The binding site on this RidA family protein from Bacteria posed a problem of charge and solvation. Its helices and loops were rich in glutamate and aspartate, and a binder had to compensate for stripping water from any that it covered. A 76-residue helical minibinder was varied against this surface, each variant being compared with the best design so far, called the template. All structures were computed, and every outcome came from comparing predicted interfaces rather than from measurement.

Target sequence: MIERLETGARMSRIVKHNGTIYLCGQVCKDATQGIKEQTATMLEKVEDLLEQAGSDKEHMLSATIYIKDMKDFAAMNEVWDNWVPEGHAPARACVEASMARDVLLVEISVVAAEK

Starting binder sequence: GARERLQARLLDMIALKTRSVERARRRLVAGEEELAANGGPRNKVLAERVAFRKRFFGMAQERLARAQAQYARTLQ

In silico complex, binder last:
């Protein structure tokens, strides 16, 4: 059974299937801010959606980070390293990509286990 | 019952957020100690790291406080 939450015409924000949770791509709350602030508010939104979906950041399975420019990699990681729970880091990739809006510096796609 | 299940979920969430706050505090303290040992305010890189860790710690505290308030409401 596939469960879809907060479903619009183009996407669902949360999709659940067989104990696995898929979040739509998450970006910052305020794209006028720099990479550290964009990363921090992006991760806050991930945490909130995971909780809404019956999960949390200790149950992430996979995280793909799309970063506009690799010059920001270290700064993004400073935020990530403060946020990720000890012993519960997901399988992570970070790749450079063009964003849907020019002002976006970072986006994340998360897959998690239900609690 | 339903109230007890909600309370259990909120206590679990509070425990996780408490660990996040404790970790953020330790990282902030470690950053402050490193800054003091390596030039203090004139070390702009380390000073900026500490400033961000202070903000991050505050965010973690607010998230914990919200979860605690949710739990408190279930006691009424």

## Variant 1: R27S/F52E

Binder Arg27, on helix 1, lay against target Asp81 and hydrogen-bonded to Asn82, while binder Phe52, on helix 2, rested on target Lys36 and Val79. R27S/F52E was predicted to be strongly deleterious. The binder could no longer be placed reliably. A carboxylate probably suited this acidic neighbourhood poorly, although the substitutions were not tested separately.

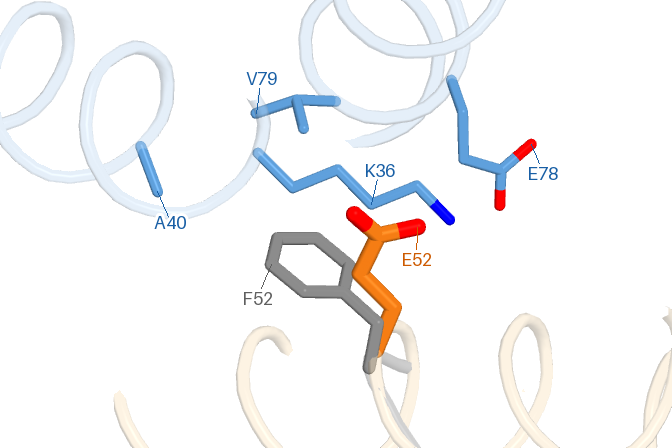
F52E overlaid on the template's pose, with the old side chain gray, the new one orange, and target Lys36, Ala40, Glu78 and Val79 blue. Throughout, dashed lines are the polar contacts of just the one model drawn; the discussion ignores those that don't recur across predictions.

## Variant 2: F52Y/F56T

F52Y/F56T altered both Phe52 and its helix 2 neighbour Phe56, which contacted target Asn82 and Trp83. The modelled interface deteriorated sharply. The binder adopted another pose, in which Tyr52 hydrogen-bonded to target Glu47 and met Asp56, while Thr56 only grazed Glu47. The original phenyl rings may have helped to set the binder's orientation.

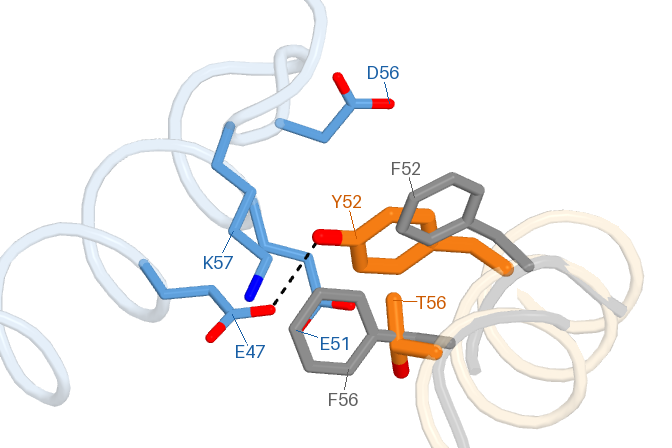
F52Y/F56T near target Glu47, Glu51, Asp56 and Lys57, with the old binder superposed on the new pose.

## Variant 3: F52A

F52A removed only the ring that lay on target Lys36 and Val79. Computed binding went down steeply. Ala52 made marginal contact with target Asn82, and binder Arg53 lost its salt bridge to Glu78. A methyl group was presumably too small to cover the valine and the lysine's aliphatic stem.

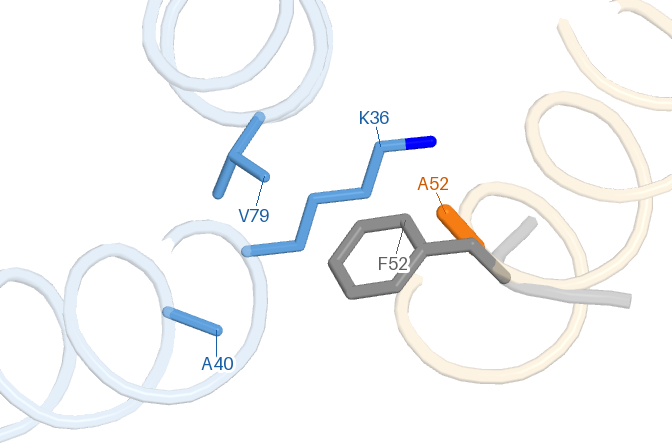
F52A with target Lys36, Ala40 and Val79.

## Variant 4: R49K/A60Q

On helix 2, Arg49 formed a salt bridge with target Glu78, whereas Ala60 had no consistent partner. R49K/A60Q was a better predicted binder and became the template. Lys49 stayed against Glu78 without the salt bridge, Gln60 brushed target Lys57, and binder Met59 gained contact with target Ala40. That added nonpolar packing may have helped, but neither substitution could be credited alone.

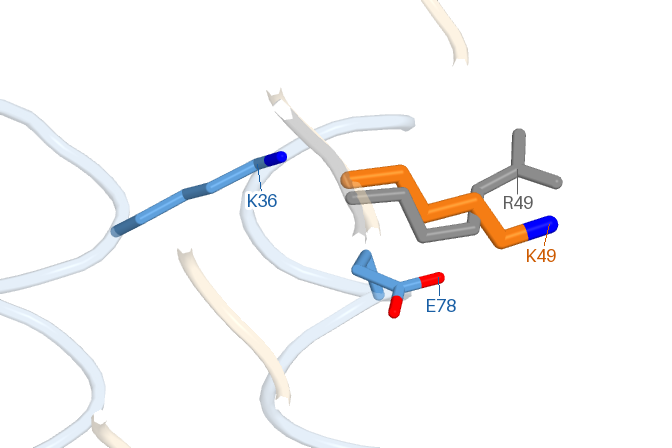
R49K beside target Lys36 and Glu78.

## Variant 5: R63M

R63M removed a helix 2 charge that paired with target Glu44, Glu47 and Asp48. The substitution was predicted to be neutral and was not retained. Met63 lay along Glu44 and Glu47, and binder Phe52, Phe56 and Met59 gained contacts with target Glu37, Ala40 and Thr41, respectively. Broader packing plausibly offset the lost salt bridges.

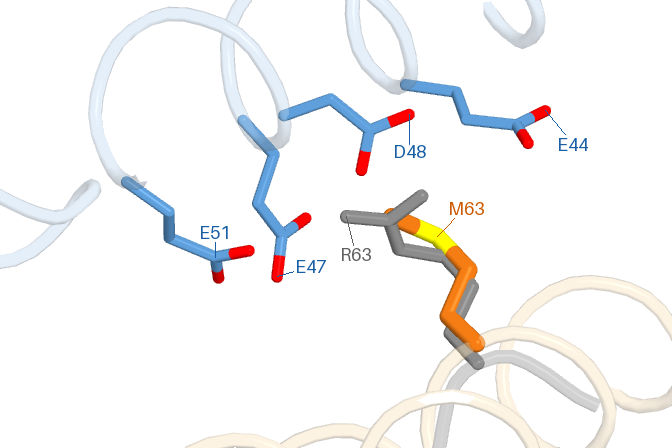
R63M among target Glu44, Glu47, Asp48 and Glu51.

## Variant 6: K49L/R53E

Lys49 and Arg53 of helix 2 both met target Glu78, the arginine through a salt bridge. K49L/R53E left computed binding essentially unchanged, and the template stood. Leu49 skimmed target Lys36 and Glu78, and Glu53 found no lasting partner. Among other adjustments, binder Phe52 and Phe56 reached target Glu37 and Ala40. Pairing with Glu78 thus appeared dispensable.

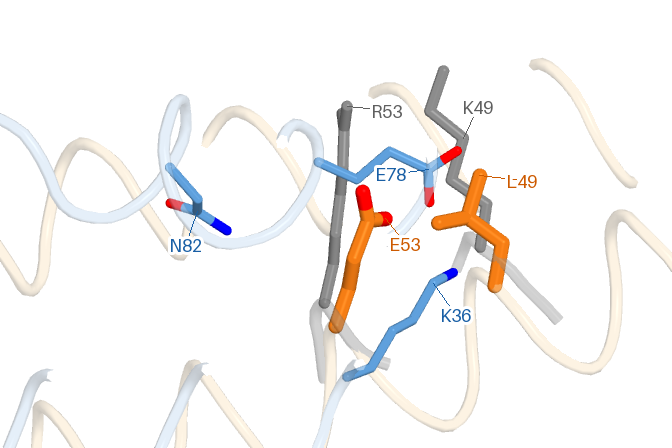
K49L/R53E with target Lys36, Glu78 and Asn82.

## Variant 7: F56S

F56S put a small polar side chain in place of the ring resting on target Asn82 and Trp83. The variant was a far poorer predicted binder. It docked differently, leaving Ser56 in faint contact with target Lys57, which suggested that the ring had anchored helix 2.

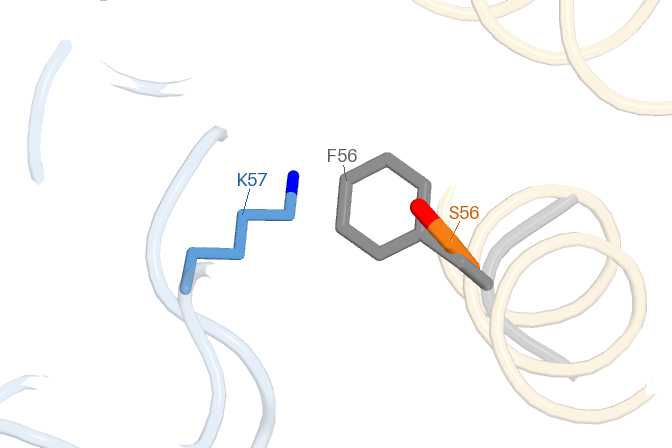
F56S near target Lys57, with the old binder superposed on the new pose.

## Variant 8: F52W

F52W enlarged the aromatic group over target Lys36 and Val79. The modelled interface neither improved nor deteriorated appreciably, so Phe52 was kept. Trp52 preserved those contacts and extended to target Glu37, Ala40 and Glu78, but binder Met59 lost Ala40. The indole seemed to fit by trading one contact for another.

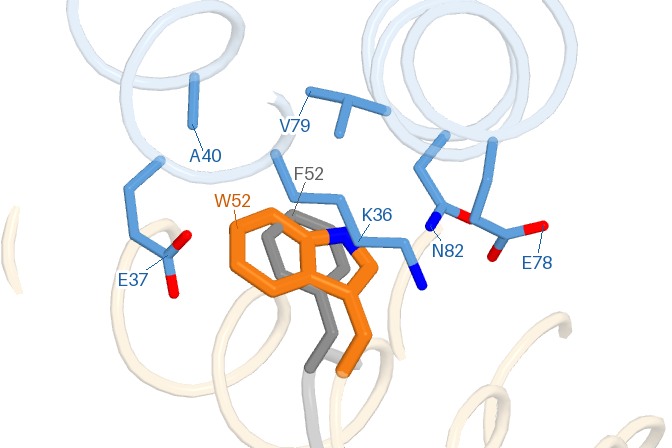
F52W with target Lys36, Glu37, Ala40, Glu78, Val79 and Asn82.

## Variant 9: S20R/R53K

Ser20 on helix 1 hydrogen-bonded to target Lys57, and Arg53 on helix 2 paired with target Glu78. With S20R/R53K, computed binding fell drastically. No dependable pose emerged. Because position 53 had tolerated glutamate in variant 6, the likelier cause was a bulky cation at position 20 crowding and repelling Lys57.

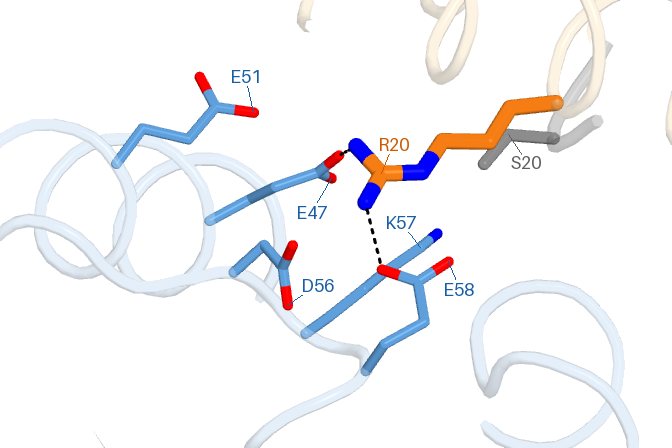
S20R with target Glu47, Glu51, Asp56, Lys57 and Glu58.

## Variant 10: K17L/R26V

K17L/R26V replaced two helix 1 cations: Lys17, salt-bridged to target Glu47 and Glu51, and Arg26, bridged to target Glu86. The pair was predicted to be severely deleterious. The binder's placement became uncertain, perhaps because aliphatic side chains offered these carboxylates no countercharge. Each substitution's share remained unresolved.

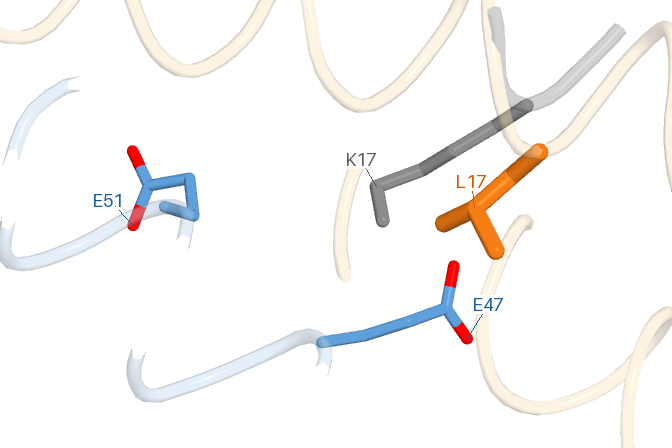
K17L beside target Glu47 and Glu51.

## Variant 11: F56V

F56V kept a hydrophobic side chain where the ring had met target Asn82 and Trp83. The modelled interface deteriorated greatly. The pose shifted, Val56 scarcely reached Asn82, and binder Lys49, Met59 and Arg63 lost packing against target Glu78, Ala40 and Glu44, respectively. Hydrophobicity alone appeared insufficient, since valine, like serine and threonine, lacked the ring's reach and flat face.

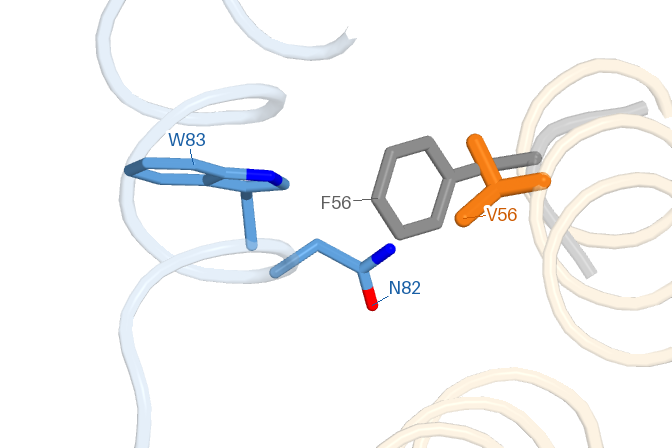
F56V with target Asn82 and Trp83.

## Variant 12: R23K

Arg23 on helix 1 hydrogen-bonded to the target backbone at Asp81 and Val84 and formed a salt bridge with Glu86. R23K was predicted to be beneficial and was carried forward. Lys23 kept the backbone bonds and lay against target Asn82 and Glu86 without the salt bridge, while binder Arg27 newly paired with target Glu78. The compact ammonium group may have fitted among the carbonyls more comfortably than guanidinium.

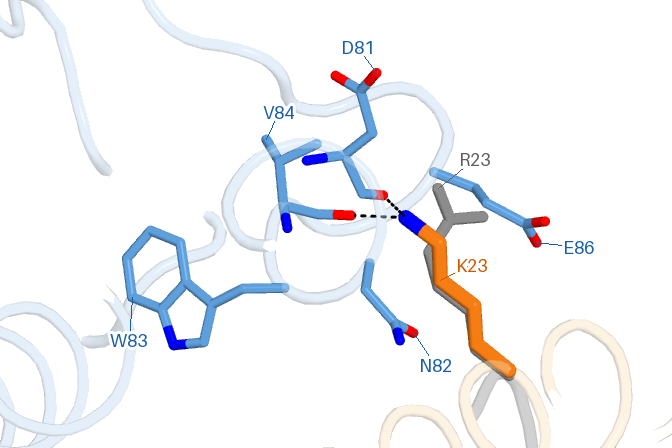
R23K with target Asp81, Asn82, Trp83, Val84 and Glu86.

## Variant 13: R27V/K49R

Binder Arg27 now paired with target Glu78 and contacted Asp81 and Asn82, and binder Lys49 also touched Glu78. Computed binding went up with R27V/K49R, which became the template. Val27 sat against Asn82, the restored Arg49 bridged to Glu78 as binder Arg53 let go, and binder Phe56 gained target Val79. Less crowding of cations around Glu78 was a possible explanation, though neither substitution was isolated.

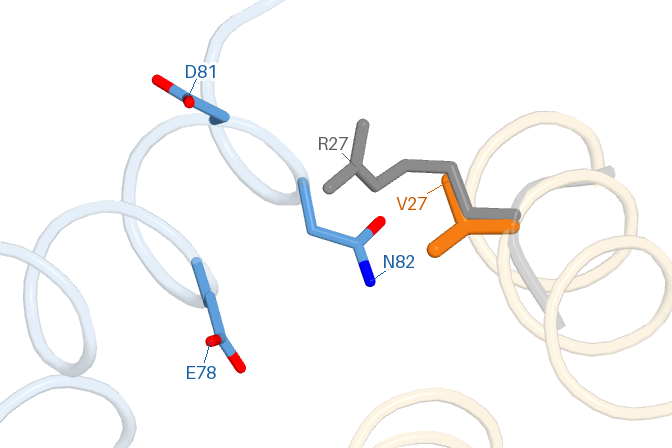
R27V with target Glu78, Asp81 and Asn82.

## Variant 14: F52Y

F52Y added a hydroxyl to the ring then contacting target Lys36, Glu37 and Val79. The result was a poorer predicted binder. Tyr52 kept Lys36 and Val79 but not Glu37, and binder Phe56 lost target Ala40 and Val79. As tryptophan had been tolerated, the hydroxyl's polarity or placement seemed a likelier cause than overall size.

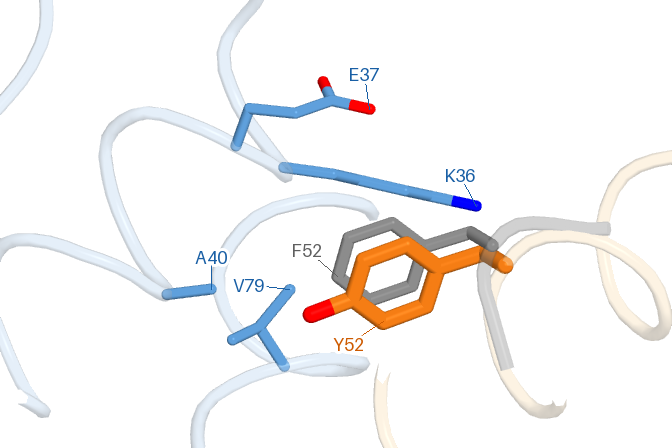
F52Y with target Lys36, Glu37, Ala40 and Val79.

## Variant 15: R9K

R9K shortened a helix 1 side chain that hydrogen-bonded to the backbone of target Glu51. Its predicted effect was neutral, and Arg9 stayed. Lys9 touched Glu51 only lightly, while binder Arg49 added packing against target Glu78. The lost hydrogen bond probably contributed little.

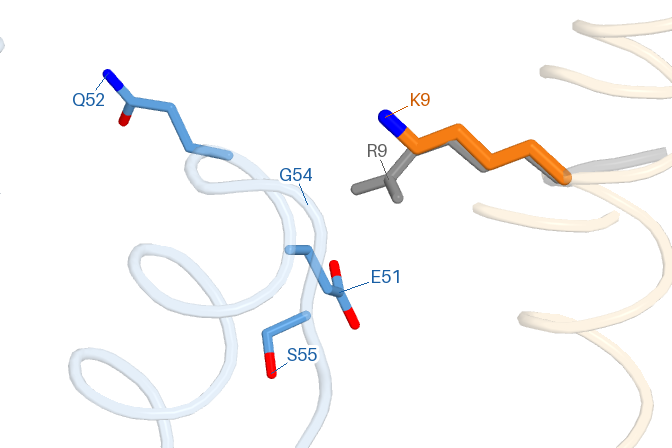
R9K near target Glu51, Gln52, Gly54 and Ser55.

## Variant 16: D12S/R26K

On helix 1, Asp12 and Arg26 formed salt bridges with target Lys115 and Glu86, respectively. Computed binding held about level with D12S/R26K, which was not adopted. Ser12 hydrogen-bonded to Lys115, Lys26 had no persistent contact, and binder Lys23 lost its packing against Glu86. Both bridges seemed expendable, pointing tentatively to the loss of Lys17 as the main problem in variant 10.

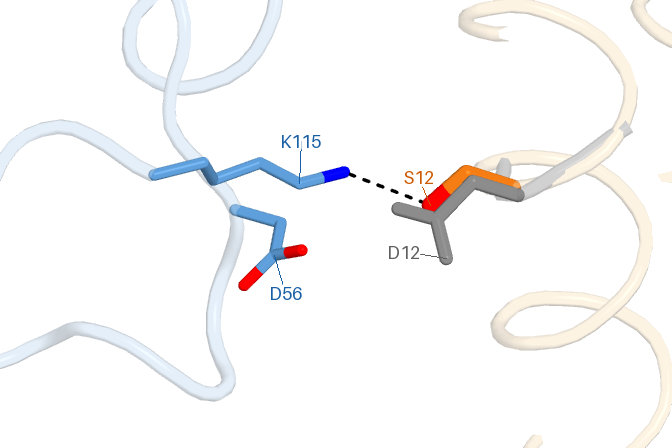
D12S with target Asp56 and Lys115.

## The preferred design

Variant 13 was the best overall and a far better predicted binder than the starting design. It carried R23K/R27V/A60Q, position 49 having returned to arginine, and its interface was modelled with confidence.

Final binder sequence: GARERLQARLLDMIALKTRSVEKARRVLVAGEEELAANGGPRNKVLAERVAFRKRFFGMQQERLARAQAQYARTLQ

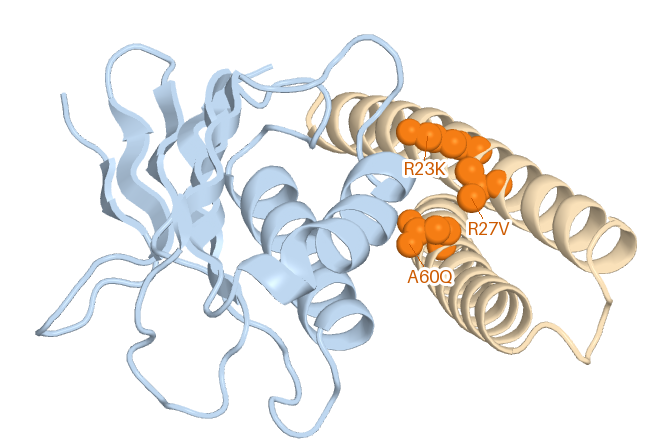
The final complex, with the target pale blue, the binder pale orange, and side chains that differ from the start as orange spheres.

The predictions favored an aromatic anchor on helix 2, with binder Phe52 and Phe56 covering the target patch of Lys36, Glu37, Ala40, Val79, Asn82 and Trp83. Position 52 accepted phenylalanine or tryptophan, whereas none of the smaller residues tried could replace Phe56. On helix 1, they favored Lys23 against the target backbone at Asp81 and Val84. Paired substitutions gave less direct support for binder Lys17 beside target Glu47 and Glu51, a small Ser20 beside target Lys57, and binder Val27 combined with Arg49.

Not every charge pair mattered equally: the salt bridges from binder positions 12, 26, 53 and 63 could be given up with little predicted effect. What the predictions disfavored was shrinking either aromatic anchor or placing tyrosine at position 52 and, less certainly, introducing an acid at 52, a bulky cation at 20, or aliphatic residues at 17 and 26 together.